# Tuning an antibody against a CARD domain-containing protein

The starting design was an antibody Fv set against a mostly helical face of a CARD domain-containing protein from Ovalentaria.

Target, possibly one domain of the full protein: MNPFVKRVSEEILIQLLDDLETDGVFNLSEKRAILEGNQITANKARETIDAVRMKGQRACEMMIQRLHNIDPTLSKQLALSPAKGENTQFIKATFIAQLLLSLIQI

Starting design: VH: EVQLVESGGGLVQPGGSLKLSCAASGFTFSSHYTNWVRQAPGKGLEWVARINSETFYYDTYYADSVKDRFTISRDDSKNTAYLQMNNLKTEDTAVYYCAREKLSSIDYFYYWGQGTLVTVSS VL: QTVVTQEPSLTVSPGGTVTLTCGSSTGDVSGGNFANWVQQKPGQAPRGLIGSTSKRLSGTPARFSGSLLGGKAALTLSGVQPEDEAEYYCLLLGFPMDVFGGGTKLTVL

Backbone model:
Amino acid sequence: MNPFVKRVSEEILIQLLDDLETDGVFNLSEKRAILEGNQITANKARETIDAVRMKGQRACEMMIQRLHNIDPTLSKQLALSPAKGENTQFIKATFIAQLLLSLIQI
Amino acid sequence: EVQLVESGGGLVQPGGSLKLSCAASGFTFSSHYTNWVRQAPGKGLEWVARINSETFYYDTYYADSVKDRFTISRDDSKNTAYLQMNNLKTEDTAVYYCAREKLSSIDYFYYWGQGTLVTVSS
Amino acid sequence: QTVVTQEPSLTVSPGGTVTLTCGSSTGDVSGGNFANWVQQKPGQAPRGLIGSTSKRLSGTPARFSGSLLGGKAALTLSGVQPEDEAEYYCLLLGFPMDVFGGGTKLTVL
């Protein structure tokens, strides 16, 4: 399971989606589709990642920046979760790589 | 108020070098990307280079036309970005602008400097 | 290698409506390209008008609107004023590099 999907609260996810709409990553219809088309937070989080990845590298960077602003502790935990004691560069590269995989192929 | 001021332009011979500066004020420079954009006389805007913020590891990106000749850098303690231009060619003659980019805002390229002229000629 | 294409010039009467378009050589322009529209008047530095496809920046008049239209980014001016005579550049993000279009010279006659 993606660490973001596992750890994010619904409150944080809703704030993230609101911020991403403000930034133009999602329009209102896309945001509502994620929130209303899924009953559990894990599925909302999963669809958020998938939709952001499909929008490309800039969308992924904007999501990362917004998550840093909303919940710095969660952002750090996601950077540190896969490997204790690794430097920030390795941990961020792993999380970013997972978010950015959707930029391949078109 | 947000300000960006470019400096370091001038006349240089082909093959020469110049270093441009972009001094920023009125915002938290370290949290923003900085772009260089140029405009040759009578021509349109051409994106040249970007340096990311600290959050994105200061990663750098270049247009193909300047790759391996230009180097973008920043010093967050001085609120300044730089463009080191080496092996200059006549086609590099342009006004060079710096522009602020903020990822968590809709004003990506709203704030521009006034530009500094680089002339590459024999 | 990515080319961003704009109409080279357009003409509109004062009070009229005109739409500028911005296409990409790599395919349809989407929200993931975060289209920016930049205005430049003669002898002046560029100024941002629209970011993220449709979001008016501070100080942008309401007669400017941005959208996606037919696989392109679009800037629509409704109720054009003489002071809108300028060159308008589209900037598309989300490629390996940022790419400006060639610019559209808007003439108000």

Every structure and binding outcome here came from prediction, with nothing measured. Numbering runs sequentially along each chain, and antibody residues are marked VH or VL.

Target R58 formed salt bridges with VH E101 and VL D98 and lay against VL F34 and VL L93, with the like-charged VH R50 nearby. VH Y33 hydrogen-bonded to target E61, while CDR-H2 and CDR-H3 covered the target helix from there to H68. VL S52 reached the backbone of target D23.

## 1. VH F56W and VL S52T

The predicted effect was neutral, and the starting design remained the baseline. VH W56 kept the phenylalanine's packing on target E61 and I64 and hydrogen-bonded to Q65. However, VL T52 only rested against target D23 where serine had bonded to its backbone, and VH Y33 lost its bond to target E61. Gains and losses may have cancelled.

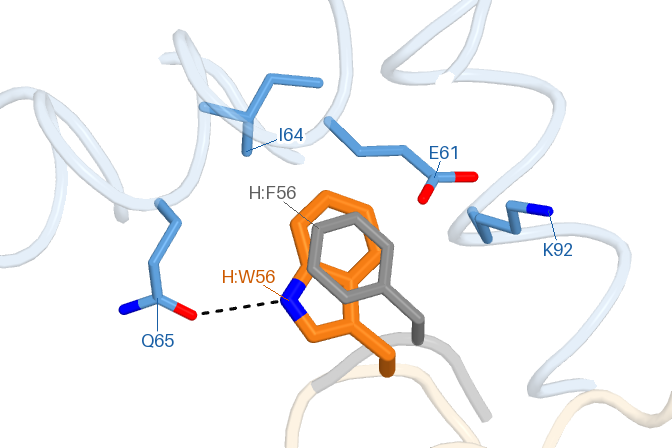
VH F56W, with the old side chain gray, the new one orange, and target E61, I64, Q65 and K92 blue. The close-ups each come from a single predicted structure, whose polar contacts are dashed; the text goes by what most predictions agree on, which may be fewer bonds.

## 2. VH Y33H and VL F34W

This mutant came out behind in the prediction and could not be placed reliably. Histidine may be too short to replace the tyrosine's bond to target E61, or tryptophan too bulky for the phenylalanine's place among target V25, R58, A59 and M62.

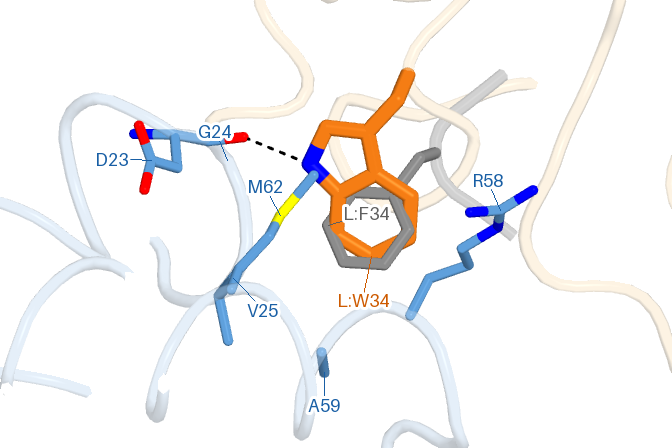
VL F34W among target V25, R58, A59 and M62.

## 3. VH R50G, F56Y and L103P, with VL K55R

These mutations were predicted to destabilize the complex severely, leaving its geometry uncertain. VH L103 had covered target E61, M62 and Q65, beside VH F56. Proline could have removed that cover and bent the loop, although no single mutation can be blamed.

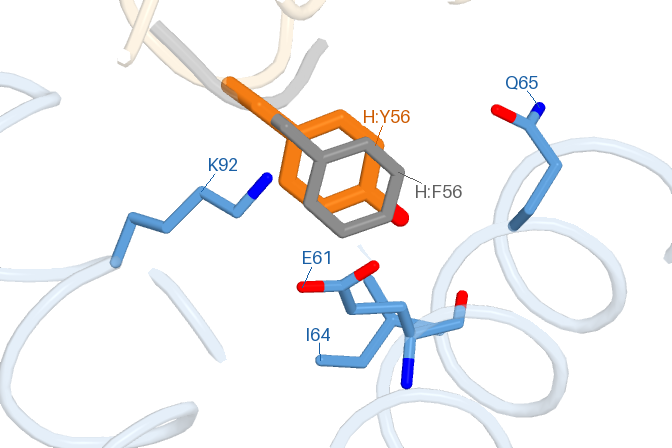
VH F56Y laid onto the baseline pose, near target E61, I64 and Q65.

## 4. VH Y33R and S104D, with VL F34Y and L93W

The predicted effect was strongly negative, and no dependable pose emerged. Both VL mutations enlarged side chains that had touched target R58, possibly crowding it. VH Y33R also removed a hydrogen-bonding partner of target E61, and VH S104D changed a residue that had held target R66.

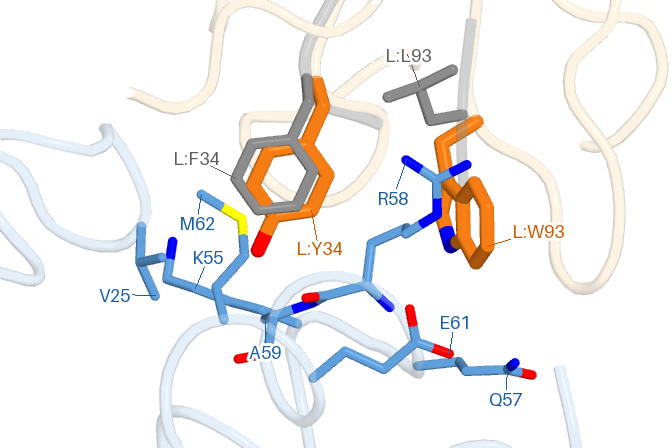
VL F34Y and L93W laid onto the baseline pose, around target V25, R58 and M62.

## 5. VH Y33N and I106T, with VL G32R and G94A

In the prediction, this mutant came out far behind, without a trustworthy placement. Asparagine probably lacked the tyrosine's reach toward target E61. The VL glycines had only grazed target K55 and R58, but an arginine near K55 could have added repulsion.

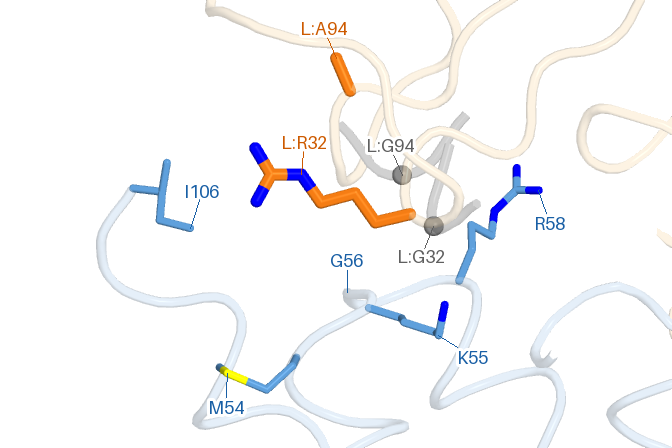
VL G32R and G94A laid onto the baseline pose, near target M54, K55 and R58.

## 6. VH Y57S and VL G94R

The pair came out about level in the prediction. Serine gave up the tyrosine's packing on target T88, K92 and I96, and VL R94 found no lasting partner. New contacts from VH Y108 to target D23 and from VL F95 to target Q57 may have compensated.

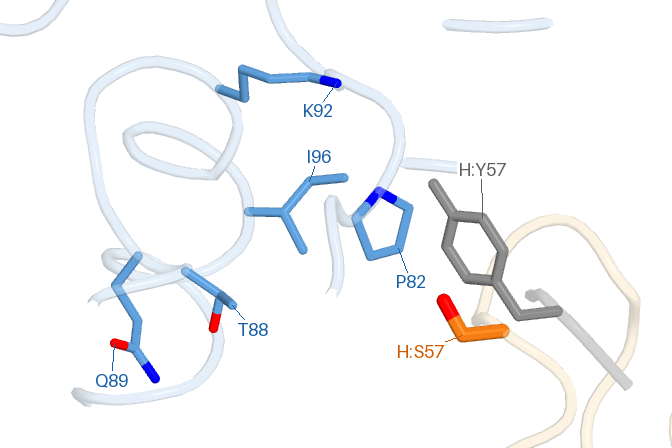
VH Y57S beside target T88, K92 and I96.

## 7. VH S104L and VL G32S

The predicted effect was positive, and this mutant became the baseline. VH L104 exchanged a backbone hydrogen bond to target R66 for broader packing across M62, Q65 and R66, whose long side chains offer leucine a nonpolar surface. VL S32 settled against target K55, which glycine had merely brushed, and made a backbone-to-backbone bond with target G24. VH R50 and N52 also engaged target E61. Either mutation could have supplied the gain.

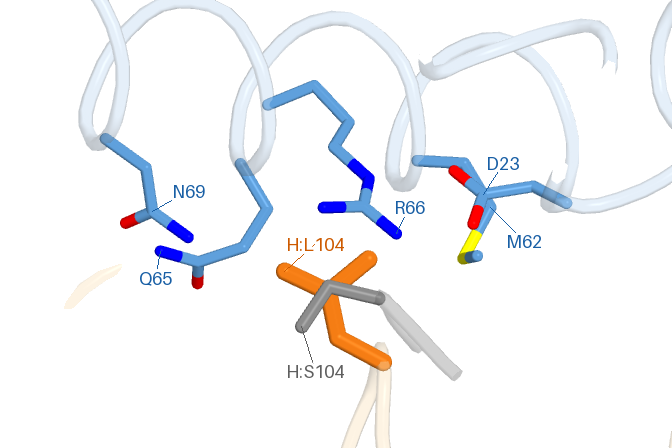
VH S104L beside target M62, Q65, R66 and N69.

## 8. VH Y57N and Y110D, with VL G31D and S32G

This set was predicted to destabilize the complex. Restoring glycine at VL 32 erased the bond to target G24, VL D31 put a negative charge near target E30, and VH N57 kept target K92 but lost I96. Any of these could have contributed. VH 110 stayed clear of the target throughout.

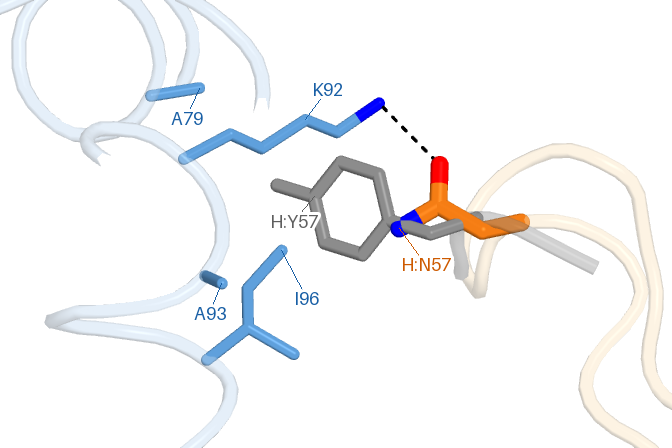
VH Y57N near target K92, A93 and I96.

## 9. VH T55L and I106P

These mutations came out ahead in the prediction and were carried forward. In the baseline, threonine had only skimmed target Q65, whereas leucine lay across I64, Q65 and H68. That fuller nonpolar cover plausibly helped, even as VH R50 and N52 let go of target E61. VH P106, like the isoleucine, made no steady contact but may have shaped the loop.

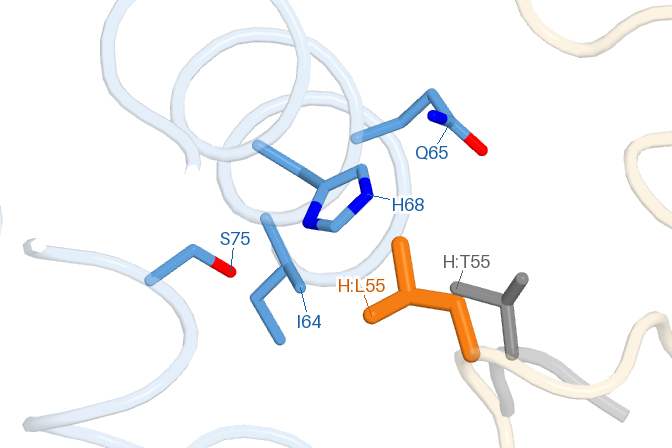
VH T55L beside target I64, Q65 and H68.

## 10. VH E101A

Alone, this mutation had a strongly negative predicted effect. Glutamate had formed a salt bridge with target R58, and with alanine the antibody no longer docked convincingly. The simplest reading is that the arginine needed this counter-charge, especially with VH R50 close by.

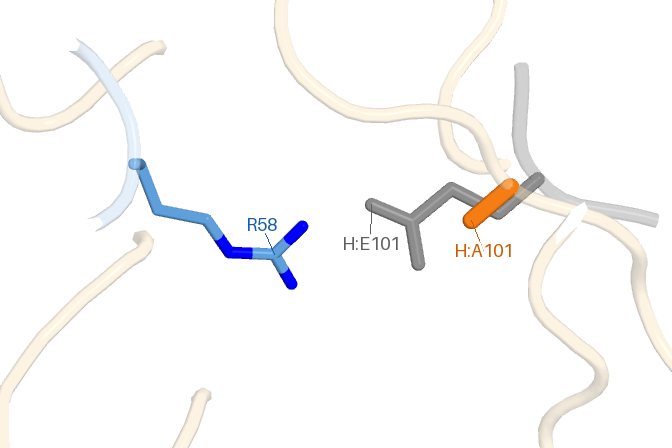
VH E101A laid onto the baseline pose, beside target R58.

## 11. VH R50W and VL G94E

The mutant came out far behind in the prediction. Removing a positive charge and adding a negative one near target R58 might seem helpful, yet no reliable pose remained. Tryptophan may have been too bulky, or glutamate poorly placed near VL D98.

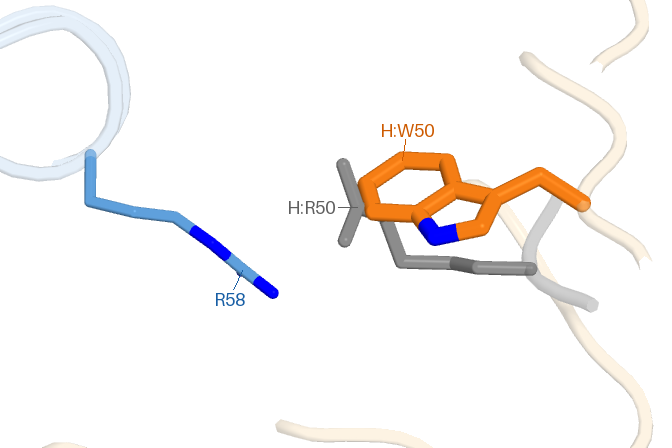
VH R50W laid onto the baseline pose, beside target R58.

## 12. VH R50H and L55W

Here the predicted effect was negative. Histidine relieved the like-charge pairing with target R58 but hardly touched it. VH W55 kept target I64 and reached S81 while leaving Q65 and H68, and VH F56 also lost target Q65. Leucine may have fitted the helix better, though the mutations were not separated.

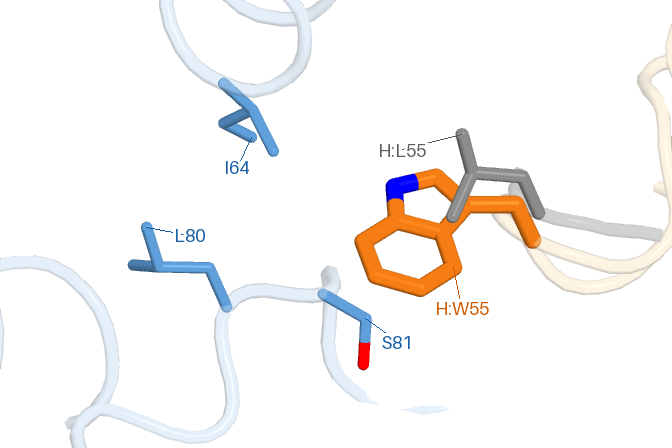
VH L55W near target I64, L80 and S81, with the old binder laid onto the new pose.

## 13. VH S30D, L103M, S105D and D107L

Together these were predicted to stabilize the complex, and all entered the baseline. VH M103 spanned target E61 and Q65, where leucine had by then touched only E61. VH L107 met target D23, which the aspartate had not engaged. Neither new aspartate held a steady contact. Elsewhere, VH Y33 and R50 closed in on target R58, while VL S52 lost its bond to target D23. Better packing is a plausible explanation, but the credit belongs to the group.

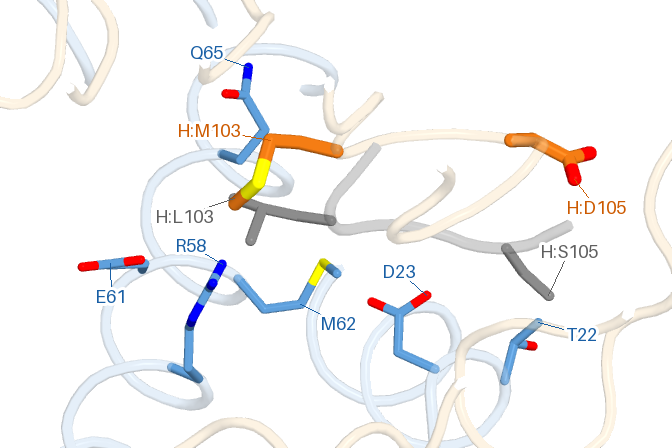
VH L103M and S105D with target D23, E61, M62 and Q65.

## 14. VL S54D

The prediction was essentially unchanged, so the mutation was not kept. Neither serine nor aspartate engaged the target consistently, which suggests a tolerant position. VH F56 regained target Q65 without evident benefit.

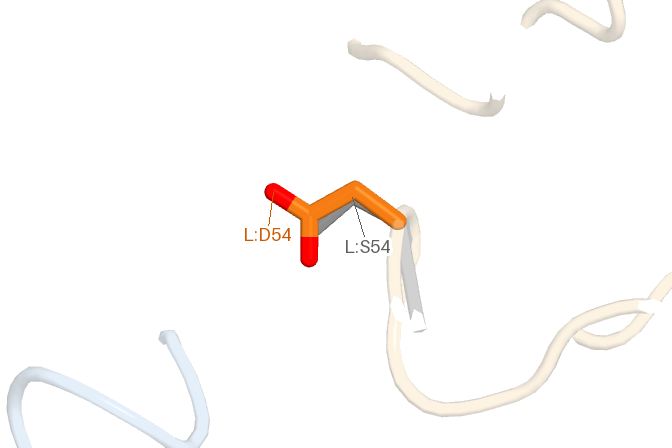
VL S54D, with no target residue close enough to draw.

## 15. VH L104S

This reversion had a neutral predicted effect, and leucine stayed. Serine only brushed target Q65 and N69, where leucine had packed. That packing apparently mattered little in this background, hinting that VL G32S contributed to the gain in mutant 7.

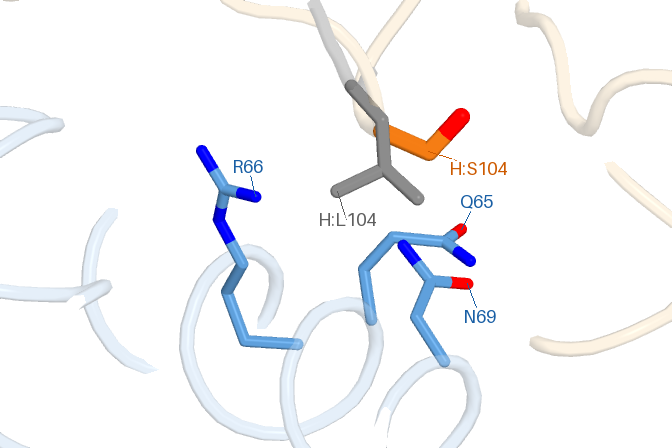
VH L104S beside target Q65, R66 and N69.

## 16. VH Y108A

The alanine mutant came out ahead in the prediction and became the baseline. Tyrosine had bonded to the backbone of target R58 and leaned on M62, while alanine made no lasting contact. Lost contacts do not explain an improvement, although removing the ring may have let CDR-H3 settle differently.

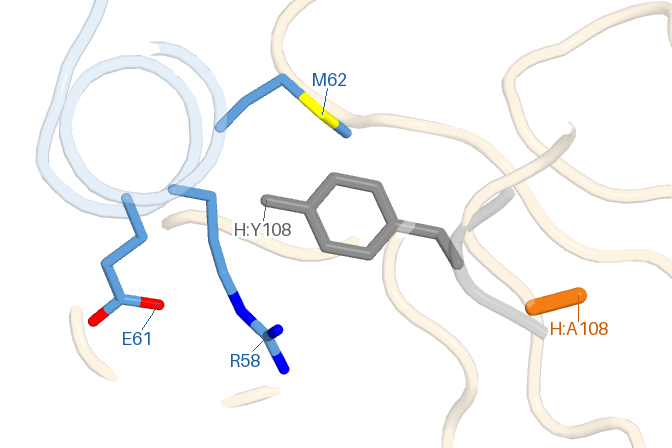
VH Y108A near target R58, E61 and M62.

## 17. VH L104T and L107G

The pair was predicted to destabilize the complex. In the baseline, VH L104 covered target M62, Q65, R66 and N69, and VH L107 rested on target M62. Threonine offered only a backbone hydrogen bond to target R66, and glycine scarcely reached M62. VH P106 picked up packing on the helix, apparently too little to replace the leucines.

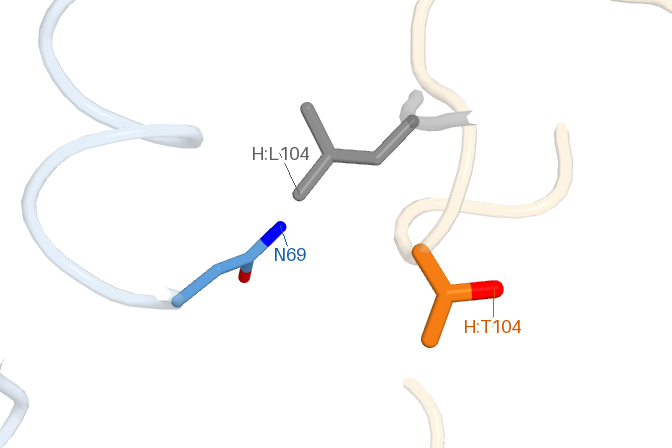
VH L104T near target N69, with the old binder laid onto the new pose.

## 18. VH L104S and D105S

The predicted effect was negative. VH S104 lost the leucine's broad packing, and VH S105 gave up a salt bridge that aspartate had by then formed with target R66, though it also relieved a like-charge pairing with target D23. VH M103 lost its packing too. Since VH L104S alone had been neutral, the salt bridge may have mattered, but the baseline had changed in between.

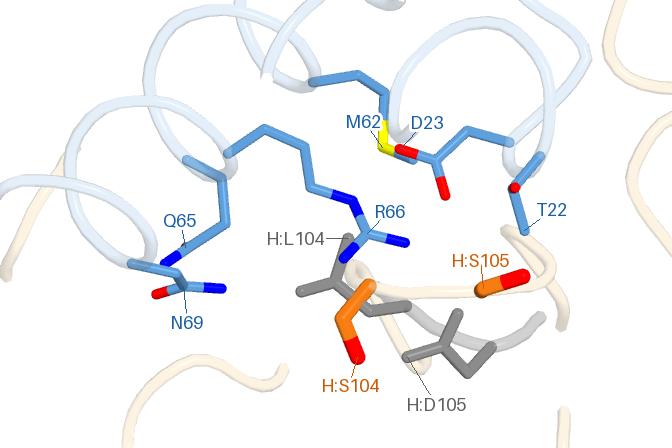
VH L104S and D105S with target D23, M62, Q65 and R66.

## What the predictions favored

The best design was mutant 16, which came out far ahead of the start in the prediction. It carried VH S30D, T55L, L103M, S104L, S105D, I106P, D107L and Y108A, plus VL G32S.

Final design: VH: EVQLVESGGGLVQPGGSLKLSCAASGFTFDSHYTNWVRQAPGKGLEWVARINSELFYYDTYYADSVKDRFTISRDDSKNTAYLQMNNLKTEDTAVYYCAREKMLDPLAFYYWGQGTLVTVSS VL: QTVVTQEPSLTVSPGGTVTLTCGSSTGDVSGSNFANWVQQKPGQAPRGLIGSTSKRLSGTPARFSGSLLGGKAALTLSGVQPEDEAEYYCLLLGFPMDVFGGGTKLTVL

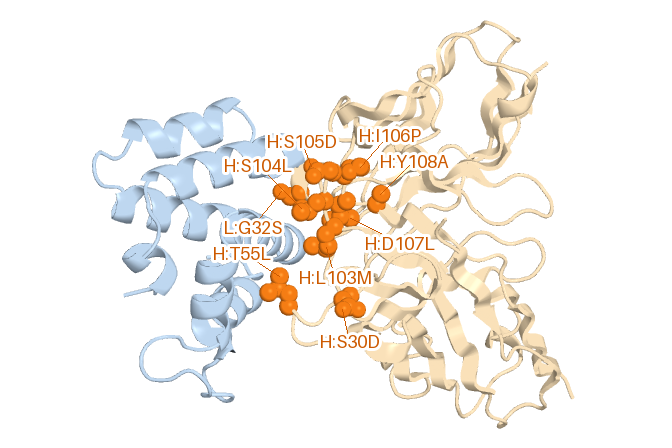
The final complex, with the target pale blue, the binder pale orange and side chains that differ from the start as orange spheres.

The predictions favored an interface built around target R58, with acidic partners at VH 101 and VL 98 and nonpolar cover from VL F34 and L93. VH E101 had the clearest individual support. Beside it, VH Y33 and N52 supplied hydrogen bonds to target E61. Every mutant that replaced VH Y33, VH R50 or VL F34 fell behind, although each carried other mutations too.

Along the target helix from E61 to N69, the favored designs placed leucine or methionine at VH 55, 103, 104 and 107, beside an aromatic ring at VH 56. They also had aspartate at VH 105 facing target R66, serine at VL 32 and a small side chain at VH 108. The changes to avoid, on these predictions, were removing the acid at VH 101, putting tryptophan beside target R58, and shrinking VH L104 together with a neighboring contact residue.